Substitutions in a minibinder against a bacterial VOC domain-containing protein

The target was a bacterial VOC domain-containing protein, modelled with the sequence: MLDHVSLTVADLARAEHFYDAIFAALDVPKVGSDHADAWIGYGERSDADHPERSYFSVRLGPAPDDAPRRHYCFKASTRAAVDAFWQAGVTHGGFDLGAPGLRHYHASYYAAFLFDPDGNRIEAVCHRADAG

The starting minibinder, of 85 residues, was: MTFQELIEKVKSFKSKKDLYEALSSLLKKGKAYRAIMLLSIAKQLANTNPNLSFLKSVDFEDFEKKLENAKGKDEFFKIIEEYLQ

This is the structural model for those sequences.
Amino acid sequence: MLDHVSLTVADLARAEHFYDAIFAALDVPKVGSDHADAWIGYGERSDADHPERSYFSVRLGPAPDDAPRRHYCFKASTRAAVDAFWQAGVTHGGFDLGAPGLRHYHASYYAAFLFDPDGNRIEAVCHRADAG
Amino acid sequence: MTFQELIEKVKSFKSKKDLYEALSSLLKKGKAYRAIMLLSIAKQLANTNPNLSFLKSVDFEDFEKKLENAKGKDEFFKIIEEYLQ
Repeated sequence: MLDHVSLTVADLARAEHFYDAIFAALDVPKVGSDHADAWIGYGERSDADHPERSYFSVRLGPAPDDAPRRHYCFKASTRAAVDAFWQAGVTHGGFDLGAPGLRHYHASYYAAFLFDPDGNRIEAVCHRADAG
Repeated sequence: MTFQELIEKVKSFKSKKDLYEALSSLLKKGKAYRAIMLLSIAKQLANTNPNLSFLKSVDFEDFEKKLENAKGKDEFFKIIEEYLQ
């Protein structure tokens, strides 16, 4: 459905420190960075041979305000990856907004919530009751 | 006020009263999302900044839950005003 999404941060280097850590915890590869275009990217860049890929980009731009909350949720393959996402976030300049645990959306909804260093709301979720 | 400016504001707190005054001010201005941000920052810094360890006594989970809806916000605001008397 989504080919890619972007969010904006006020300090790209600070955001890179945070996002490198949380995406490593989710086993999401770094697509790259481009200082001239002031962006960094994570996931898998789509092309003609791989039109099903998707990626997430972080760009220099205005910080979020008091208006409706922006929310980005990343898939985690395991509950342990959700735990690691949260721990990486809070140790790399992010802020706890909901510790790892089950949520009421369905029986196996296991998620964690963070603010990034600029106040963007992010989530990681595992939908399966993992063996691990 | 940016998220980073909120962080600096929390770093300047000298007591639990400073947190409650800042939360009250934001709620009076209708800035409930900024109040949620302030709580998240204070919770994190209470555990990572030795100068802010006095914030460890705050029940951040209860406050965050109350701020999720309009009824809880009203209840939370009344609680804060009583502490500030």

All structures and effects were computed rather than measured, each effect by comparing how two predicted interfaces scored.

The first variant was Y33E/R34Q/S40A, all in binder helix 3. Tyr33 and Ser40 had rested against target Phe115, Ser40 also hydrogen-bonding to the target Asp96 backbone, and Arg34 had formed a salt bridge with target Asp66. The variant scored above the starting design and became the running best. Glu33 formed salt bridges with target Arg69 and Arg121, Ala40 kept only the Phe115 contact, and Gln34 grazed the surface. Placing a carboxylate between two arginines probably helped, although no substitution was isolated.

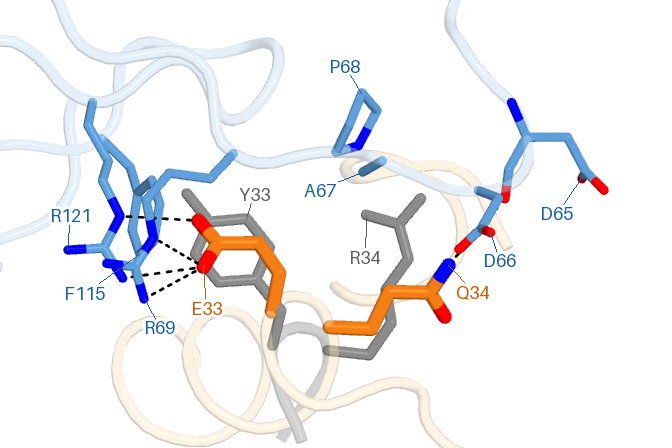
Y33E and R34Q near target Asp66, Arg69, Phe115 and Arg121, with old side chains gray, new ones orange and target residues blue. Here and below, any dashes link polar atoms that lie close in one sampled model; the discussion ignores those that don't recur across predictions.

Q34R/Q44S changed Gln34, at the edge of the target's Asp65–Ala67 loop, and Gln44, which lay on target Phe95 and hydrogen-bonded to the target backbone at Val90 and Gly94. Predicted affinity was lower, and the variant was dropped. Arg34 bonded to the target Pro64 backbone and Ser44 kept only Phe95, while binder Met1 lost a backbone hydrogen bond with target Asp65. A serine may cover too little of the Phe95 ring.

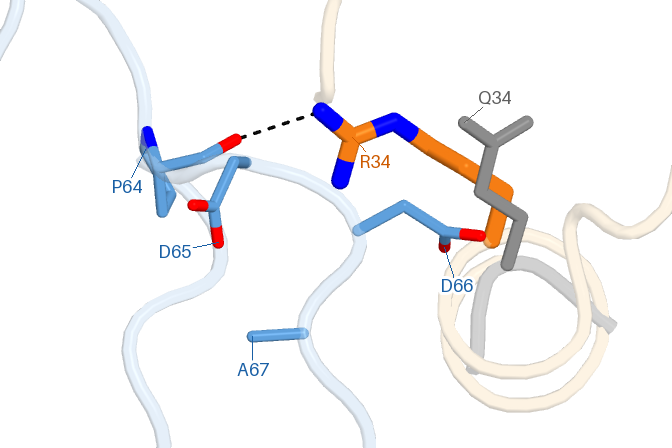
Q34R beside target Pro64, Asp65, Asp66 and Ala67.

F3W/E33Q/Q44M altered the arginine-paired Glu33, Gln44, and Phe3 of helix 1, which sat among target Phe95, Phe115 and the Pro117–Gly119 loop. The result was a large predicted loss. Trp3 occupied much the same site, but Gln33 made no salt bridges, Met44 made only packing contacts, and binder Gln4 lost its bond to target Pro117. Neutralizing position 33 was a likely cost, and the larger indole may have disturbed helix 1.

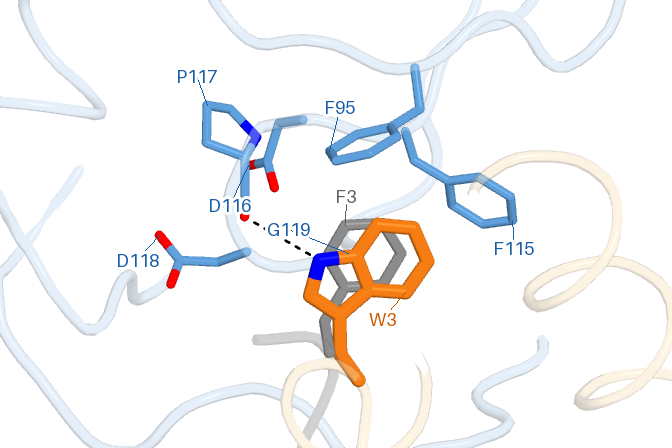
F3W among target Phe95, Phe115 and Asp116–Gly119.

In F3V/E33Y, valine took the ring's place beside target Phe95 and Phe115, and tyrosine replaced the salt-bridging glutamate. This variant scored far below the running best. It could not be placed reliably on the target, plausibly because a hydrophobic anchor and a charged one were weakened together.

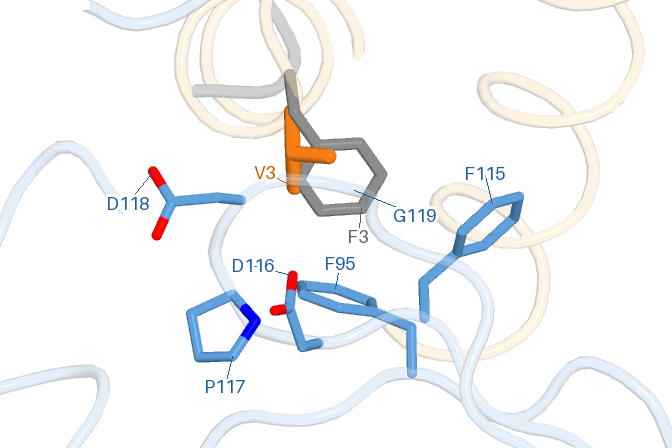
F3V, laid onto the earlier design's pose, near target Phe95, Phe115 and Pro117.

A40S/K43Q/Q44K covered the part of helix 3 where Ala40 touched target Phe115, Lys43 paired with target Asp96 and Gln44 lay on target Phe95. It was a much poorer predicted binder, and its pose shifted. Gln43 had no lasting contact, Ser40 only brushed target Leu97, Lys44 lay against Phe95 and Leu97, and binder Glu33 lost target Arg121. Removing a salt bridge while adding a hydroxyl beside a nonpolar surface may have unseated the helix.

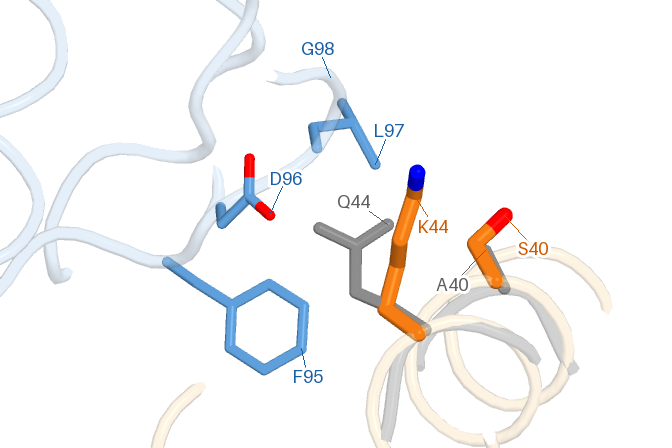
Q44K and A40S near target Phe95–Gly98, with the old binder laid onto the new pose.

M37Y/Q44W replaced Met37, which reached from helix 3 to target Ala67, Phe115 and Gly119, and Gln44 on target Phe95. Predicted affinity was far lower. No dependable binding mode emerged, which suggests that at least one of the bulky rings did not fit between helix and target.

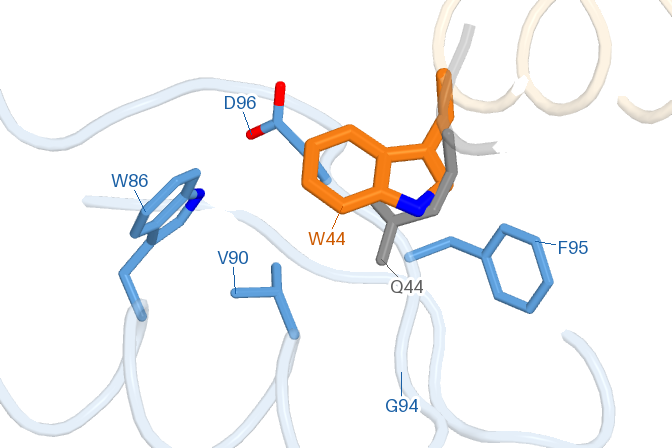
Q44W near target Trp86, Val90, Gly94 and Phe95.

E5D/E33Q/I36F involved Glu5, near the like-charged target Asp65, the arginine-paired Glu33, and Ile36 on target Phe115. The combination was expected to hurt considerably. Gln33 hydrogen-bonded to target Arg121 in place of the salt bridges, and neither Asp5 nor Phe36 held a contact. The missing charge and the lost aliphatic packing could both have contributed.

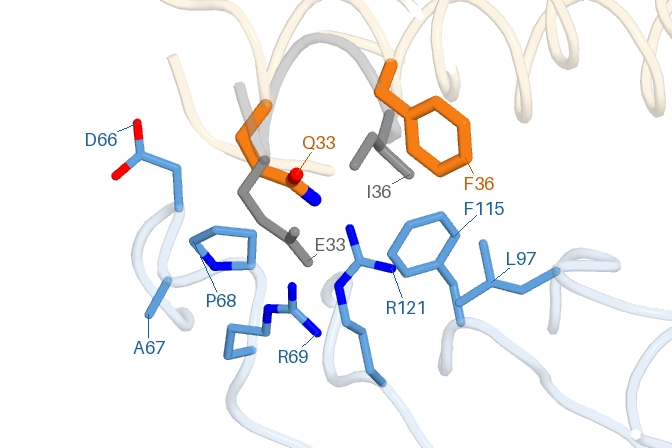
E33Q and I36F near target Asp66, Pro68, Arg69, Phe115 and Arg121.

Q44H/F63M changed Gln44, with its backbone hydrogen bonds beside target Phe95, and Phe63 of helix 4, which had no regular target contact. A predicted gain followed, and both substitutions were carried forward. His44 lay on Phe95 without those hydrogen bonds, so they appeared dispensable, and Met63 stayed off the target. A compact imidazole may suit that aromatic surface, though an indirect effect of Met63 could not be excluded.

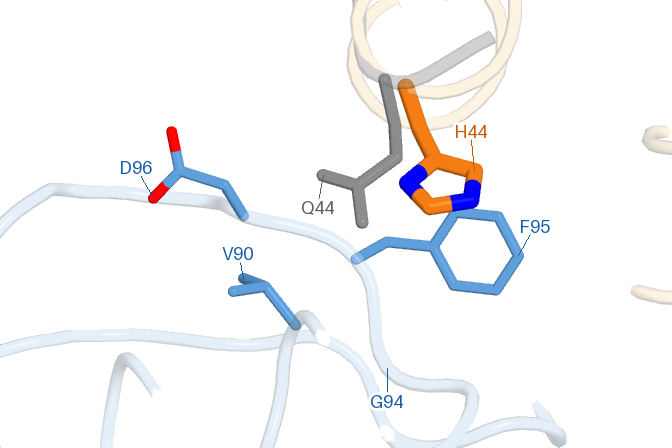
Q44H beside target Val90, Gly94, Phe95 and Asp96.

M37Q/N47K replaced Met37, still against target Ala67, Phe115 and Gly119, and Asn47, which had no stable partner on the target. The pair scored below the running best. Gln37 kept Phe115 and hydrogen-bonded to the Gly119 backbone but left Ala67, while Lys47 found no partner. Binder Met1, Thr2 and Gln4 also lost interactions, which may explain the drop, but the responsible substitution was unclear.

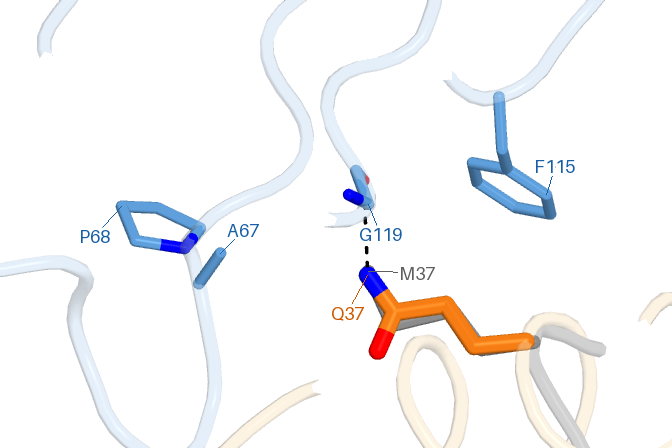
M37Q near target Ala67, Pro68, Phe115 and Gly119.

E64R/K65E/K78R altered residues of helices 4 and 5 that did not consistently reach the target. Predicted affinity was essentially unchanged, and the variant was not kept. Arg64 skimmed target Leu97, the other two remained uninvolved, and binder Lys43 lost some contact with target Asp96. These peripheral changes were presumably minor or offsetting.

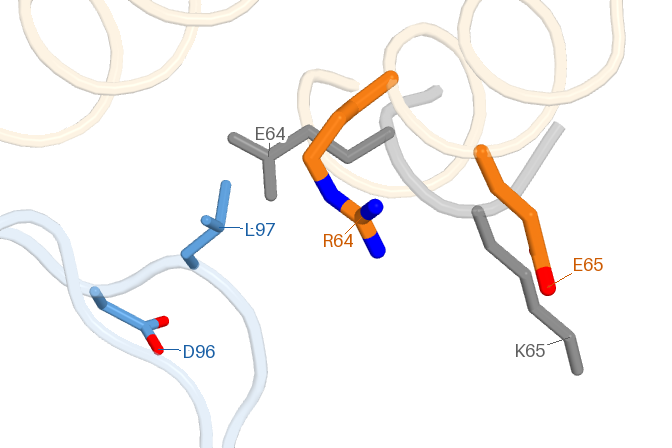
E64R and K65E with target Asp96 and Leu97.

Q4W/E33Y replaced Gln4, hydrogen-bonded to target Arg14 and the target Pro117 backbone, and Glu33, then touching target Arg69 and paired with target Arg121. The predicted loss was large. Trp4 lay on Arg14 without either hydrogen bond, and Tyr33 spread over target Asp66–Pro68 and Phe115 and bonded to the target Gly119 backbone. This broader contact apparently could not make up for the lost charge pairing and a loosened binder N-terminus.

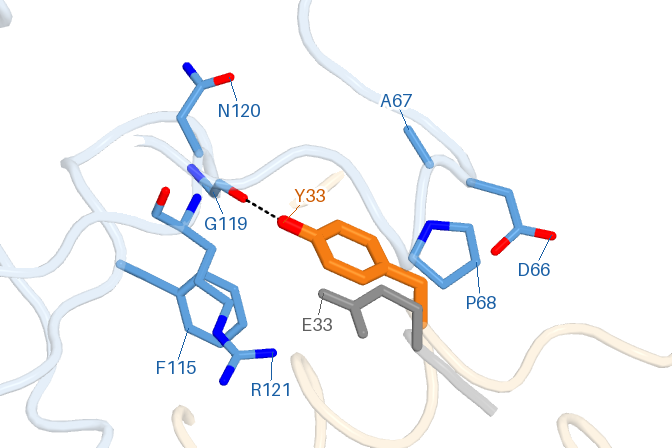
E33Y among target Asp66–Pro68, Phe115, Gly119 and Arg121.

F3A/A40S/E64S changed Phe3, nestled by target Phe95 and Phe115, Ala40, also on Phe115, and the noncontacting Glu64. The variant was a far poorer predicted binder and had no well-defined pose. As with Val3, removal of the aromatic anchor was a likely cause, although Ser40 may have contributed.

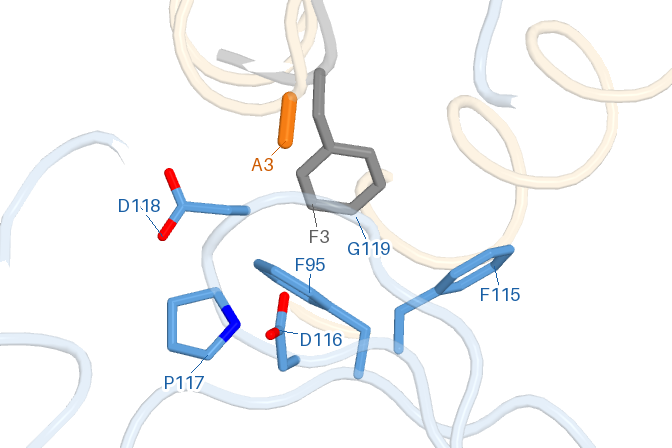
F3A near target Phe95, Phe115 and Asp116–Gly119.

Q4A/E61H replaced Gln4, bonded to target Arg14 and Pro117, and Glu61 of helix 4, close to the like-charged target Asp96. It scored about level with the running best, which was retained. Neither new residue engaged the target. Either the Gln4 hydrogen bonds were worth little, or relief of charge repulsion balanced their loss.

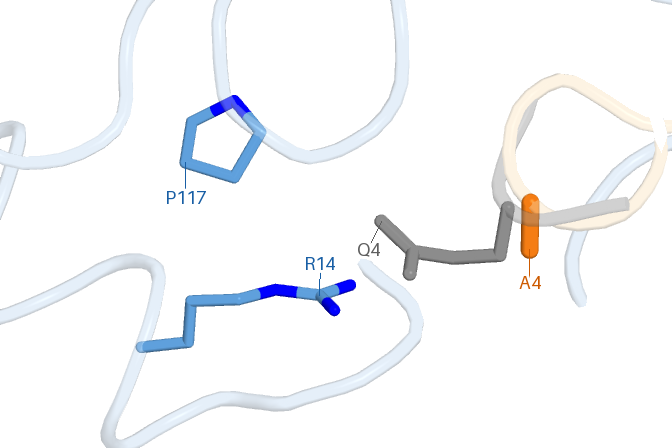
Q4A with target Arg14 and Pro117.

Q4Y/K43R/E61D changed the same two residues together with Lys43, which held target Asp96 through packing, a backbone hydrogen bond and a salt bridge. Predicted affinity fell sharply. Tyr4 hydrogen-bonded to target Arg14 and Asp118, Arg43 kept only the salt bridge, and binder Met1 and Thr2 lost their contacts. Those contacts had also vanished with Trp4, so a large ring here may displace the N-terminus.

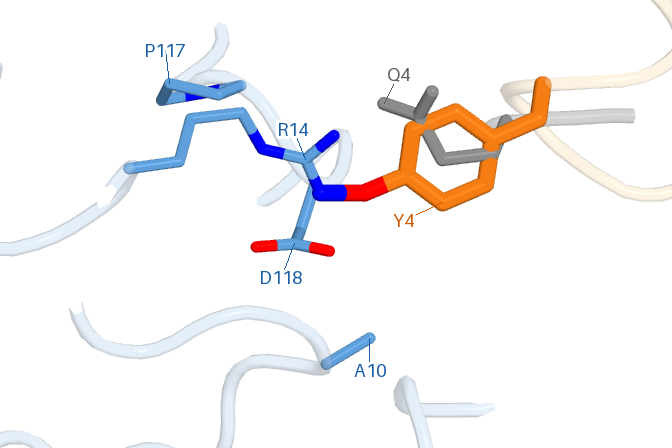
Q4Y near target Ala10, Arg14, Pro117 and Asp118.

M37Q/E68M replaced Met37, on target Ala67, Phe115 and Gly119, and Glu68 of helix 4, then without a persistent contact. The predicted effect was roughly neutral, and the running best stood. Gln37 again bonded to the Gly119 backbone, and Met68 lightly touched target Leu97 and Arg121. The new hydrogen bond may have roughly repaid the methionine's lost packing.

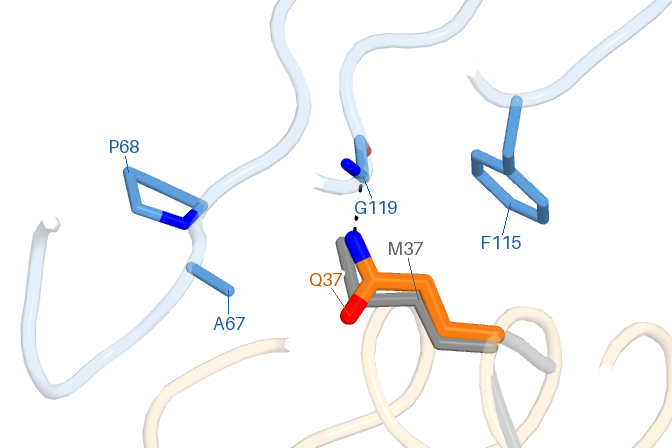
M37Q beside target Ala67, Pro68, Phe115 and Gly119.

I7E/I36V/A40L altered three nonpolar binder residues: Ile7 of helix 1, which lay on target Phe95, and Ile36 and Ala40, both against target Phe115. The variant scored far below the running best, and its position on the target was uncertain. A charge beside Phe95, reduced packing from valine or crowding by leucine could each have disrupted the hydrophobic centre of the interface.

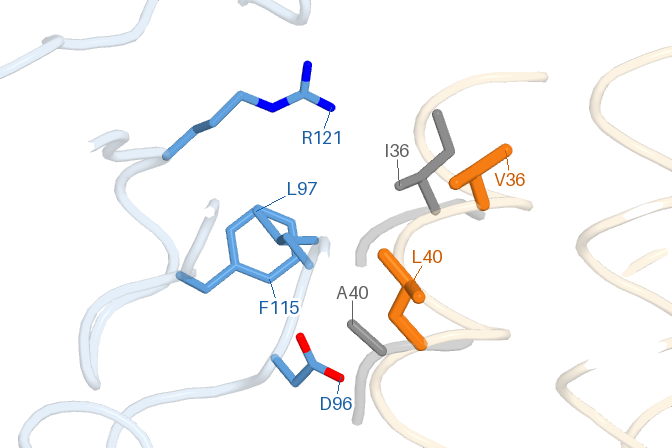
A40L and I36V near target Asp96, Leu97, Phe115 and Arg121.

H44F/E68N changed His44, on target Phe95, and binder Glu68, which had no regular target partner. These substitutions were expected to hurt greatly. Phe44 still lay on Phe95 and Asn68 just reached target Arg121, while binder Gln34 and Met37 lost target Ala67. Other interactions were gained, however, and the contacts did not explain so large an effect.

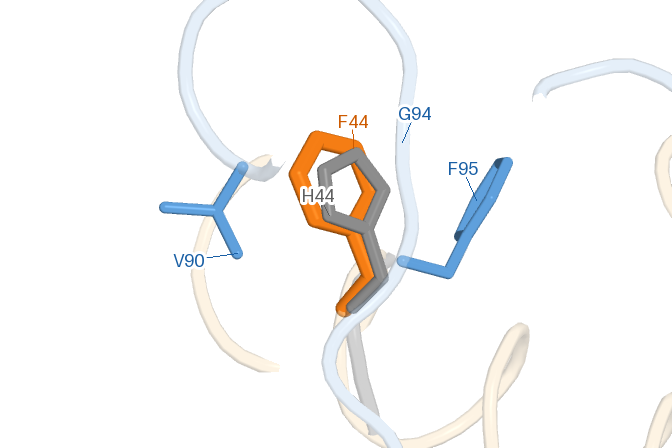
H44F beside target Val90, Gly94 and Phe95.

M37Q/E64R replaced Met37, between target Ala67, Phe115 and Gly119, and the still unengaged Glu64. Predicted affinity was higher, and this variant became the running best. Gln37 made its Gly119 backbone bond, and Arg64 now lay along target Leu97 and hydrogen-bonded to its backbone, although binder Phe3 lost Phe115. The added foothold for helix 4 probably helped. Each substitution had appeared earlier without a gain, so the benefit seemed to depend on what accompanied it.

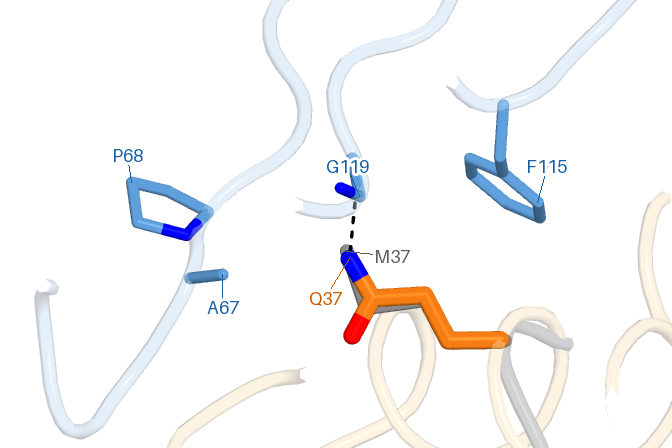
M37Q with target Ala67, Pro68, Phe115 and Gly119.

Q4E/E33D changed Gln4, which rested on target Arg14 and bonded to the target Pro117 backbone, and Glu33, paired with both target Arg69 and Arg121. A large predicted loss resulted. Glu4 formed a salt bridge with Arg14 but gave up Pro117, Asp33 touched target Pro68 and paired only with Arg69, and binder Glu68 also lost a salt bridge with Arg121. Aspartate kept the charge but was probably too short to span both arginines.

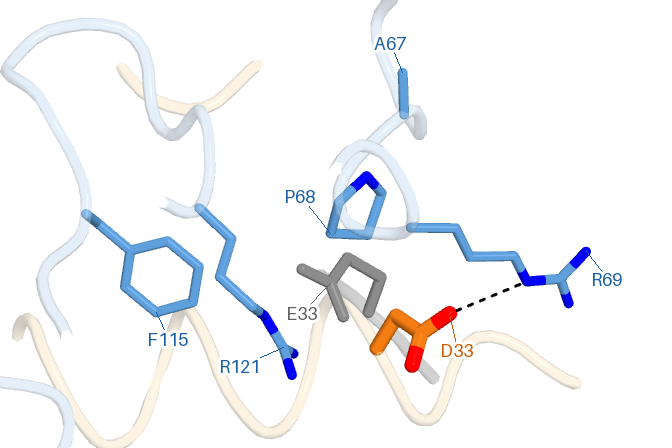
E33D near target Ala67, Pro68, Arg69, Phe115 and Arg121.

The best design overall carried Y33E/R34Q/M37Q/S40A/Q44H/F63M/E64R. It scored far above the starting design, and its interface was predicted with confidence. Its sequence was: MTFQELIEKVKSFKSKKDLYEALSSLLKKGKAEQAIQLLAIAKHLANTNPNLSFLKSVDFEDMRKKLENAKGKDEFFKIIEEYLQ

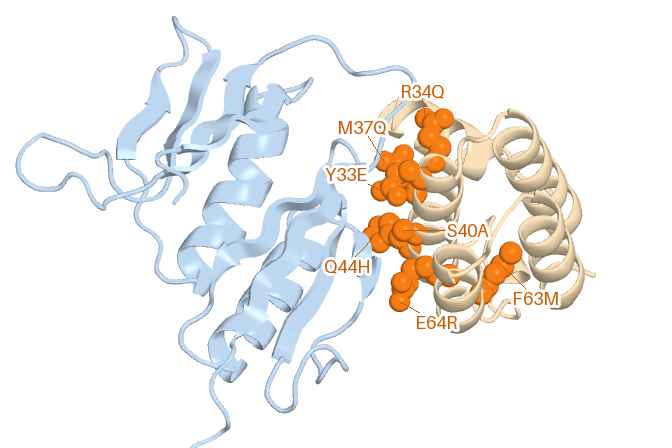
The whole final complex, with the target pale blue, the binder pale orange and the side chains that differ from the start as orange spheres.

The predictions favored a binder that covered target Phe95 and Phe115 with closely fitted side chains: Phe3 and Ile7 from helix 1, and Ile36, a small Ala40, Ile41 and a compact His44 from helix 3. Around this patch they favored complementary charges, chiefly a glutamate at binder position 33 long enough to reach target Arg69 and Arg121. Binder Lys31, Lys43 and Glu68 added salt bridges with target Asp66, Asp96 and Arg121, respectively. Binder Gln37 and Arg64, both hydrogen-bonded to the target backbone, were favored as a pair. Because substitutions were always made together, the features to avoid were inferred from combinations. Every variant that replaced Phe3, Glu33, Ile36 or Ala40 gave a large predicted loss, as did those with a bulky aromatic ring at binder position 4, 37 or 44.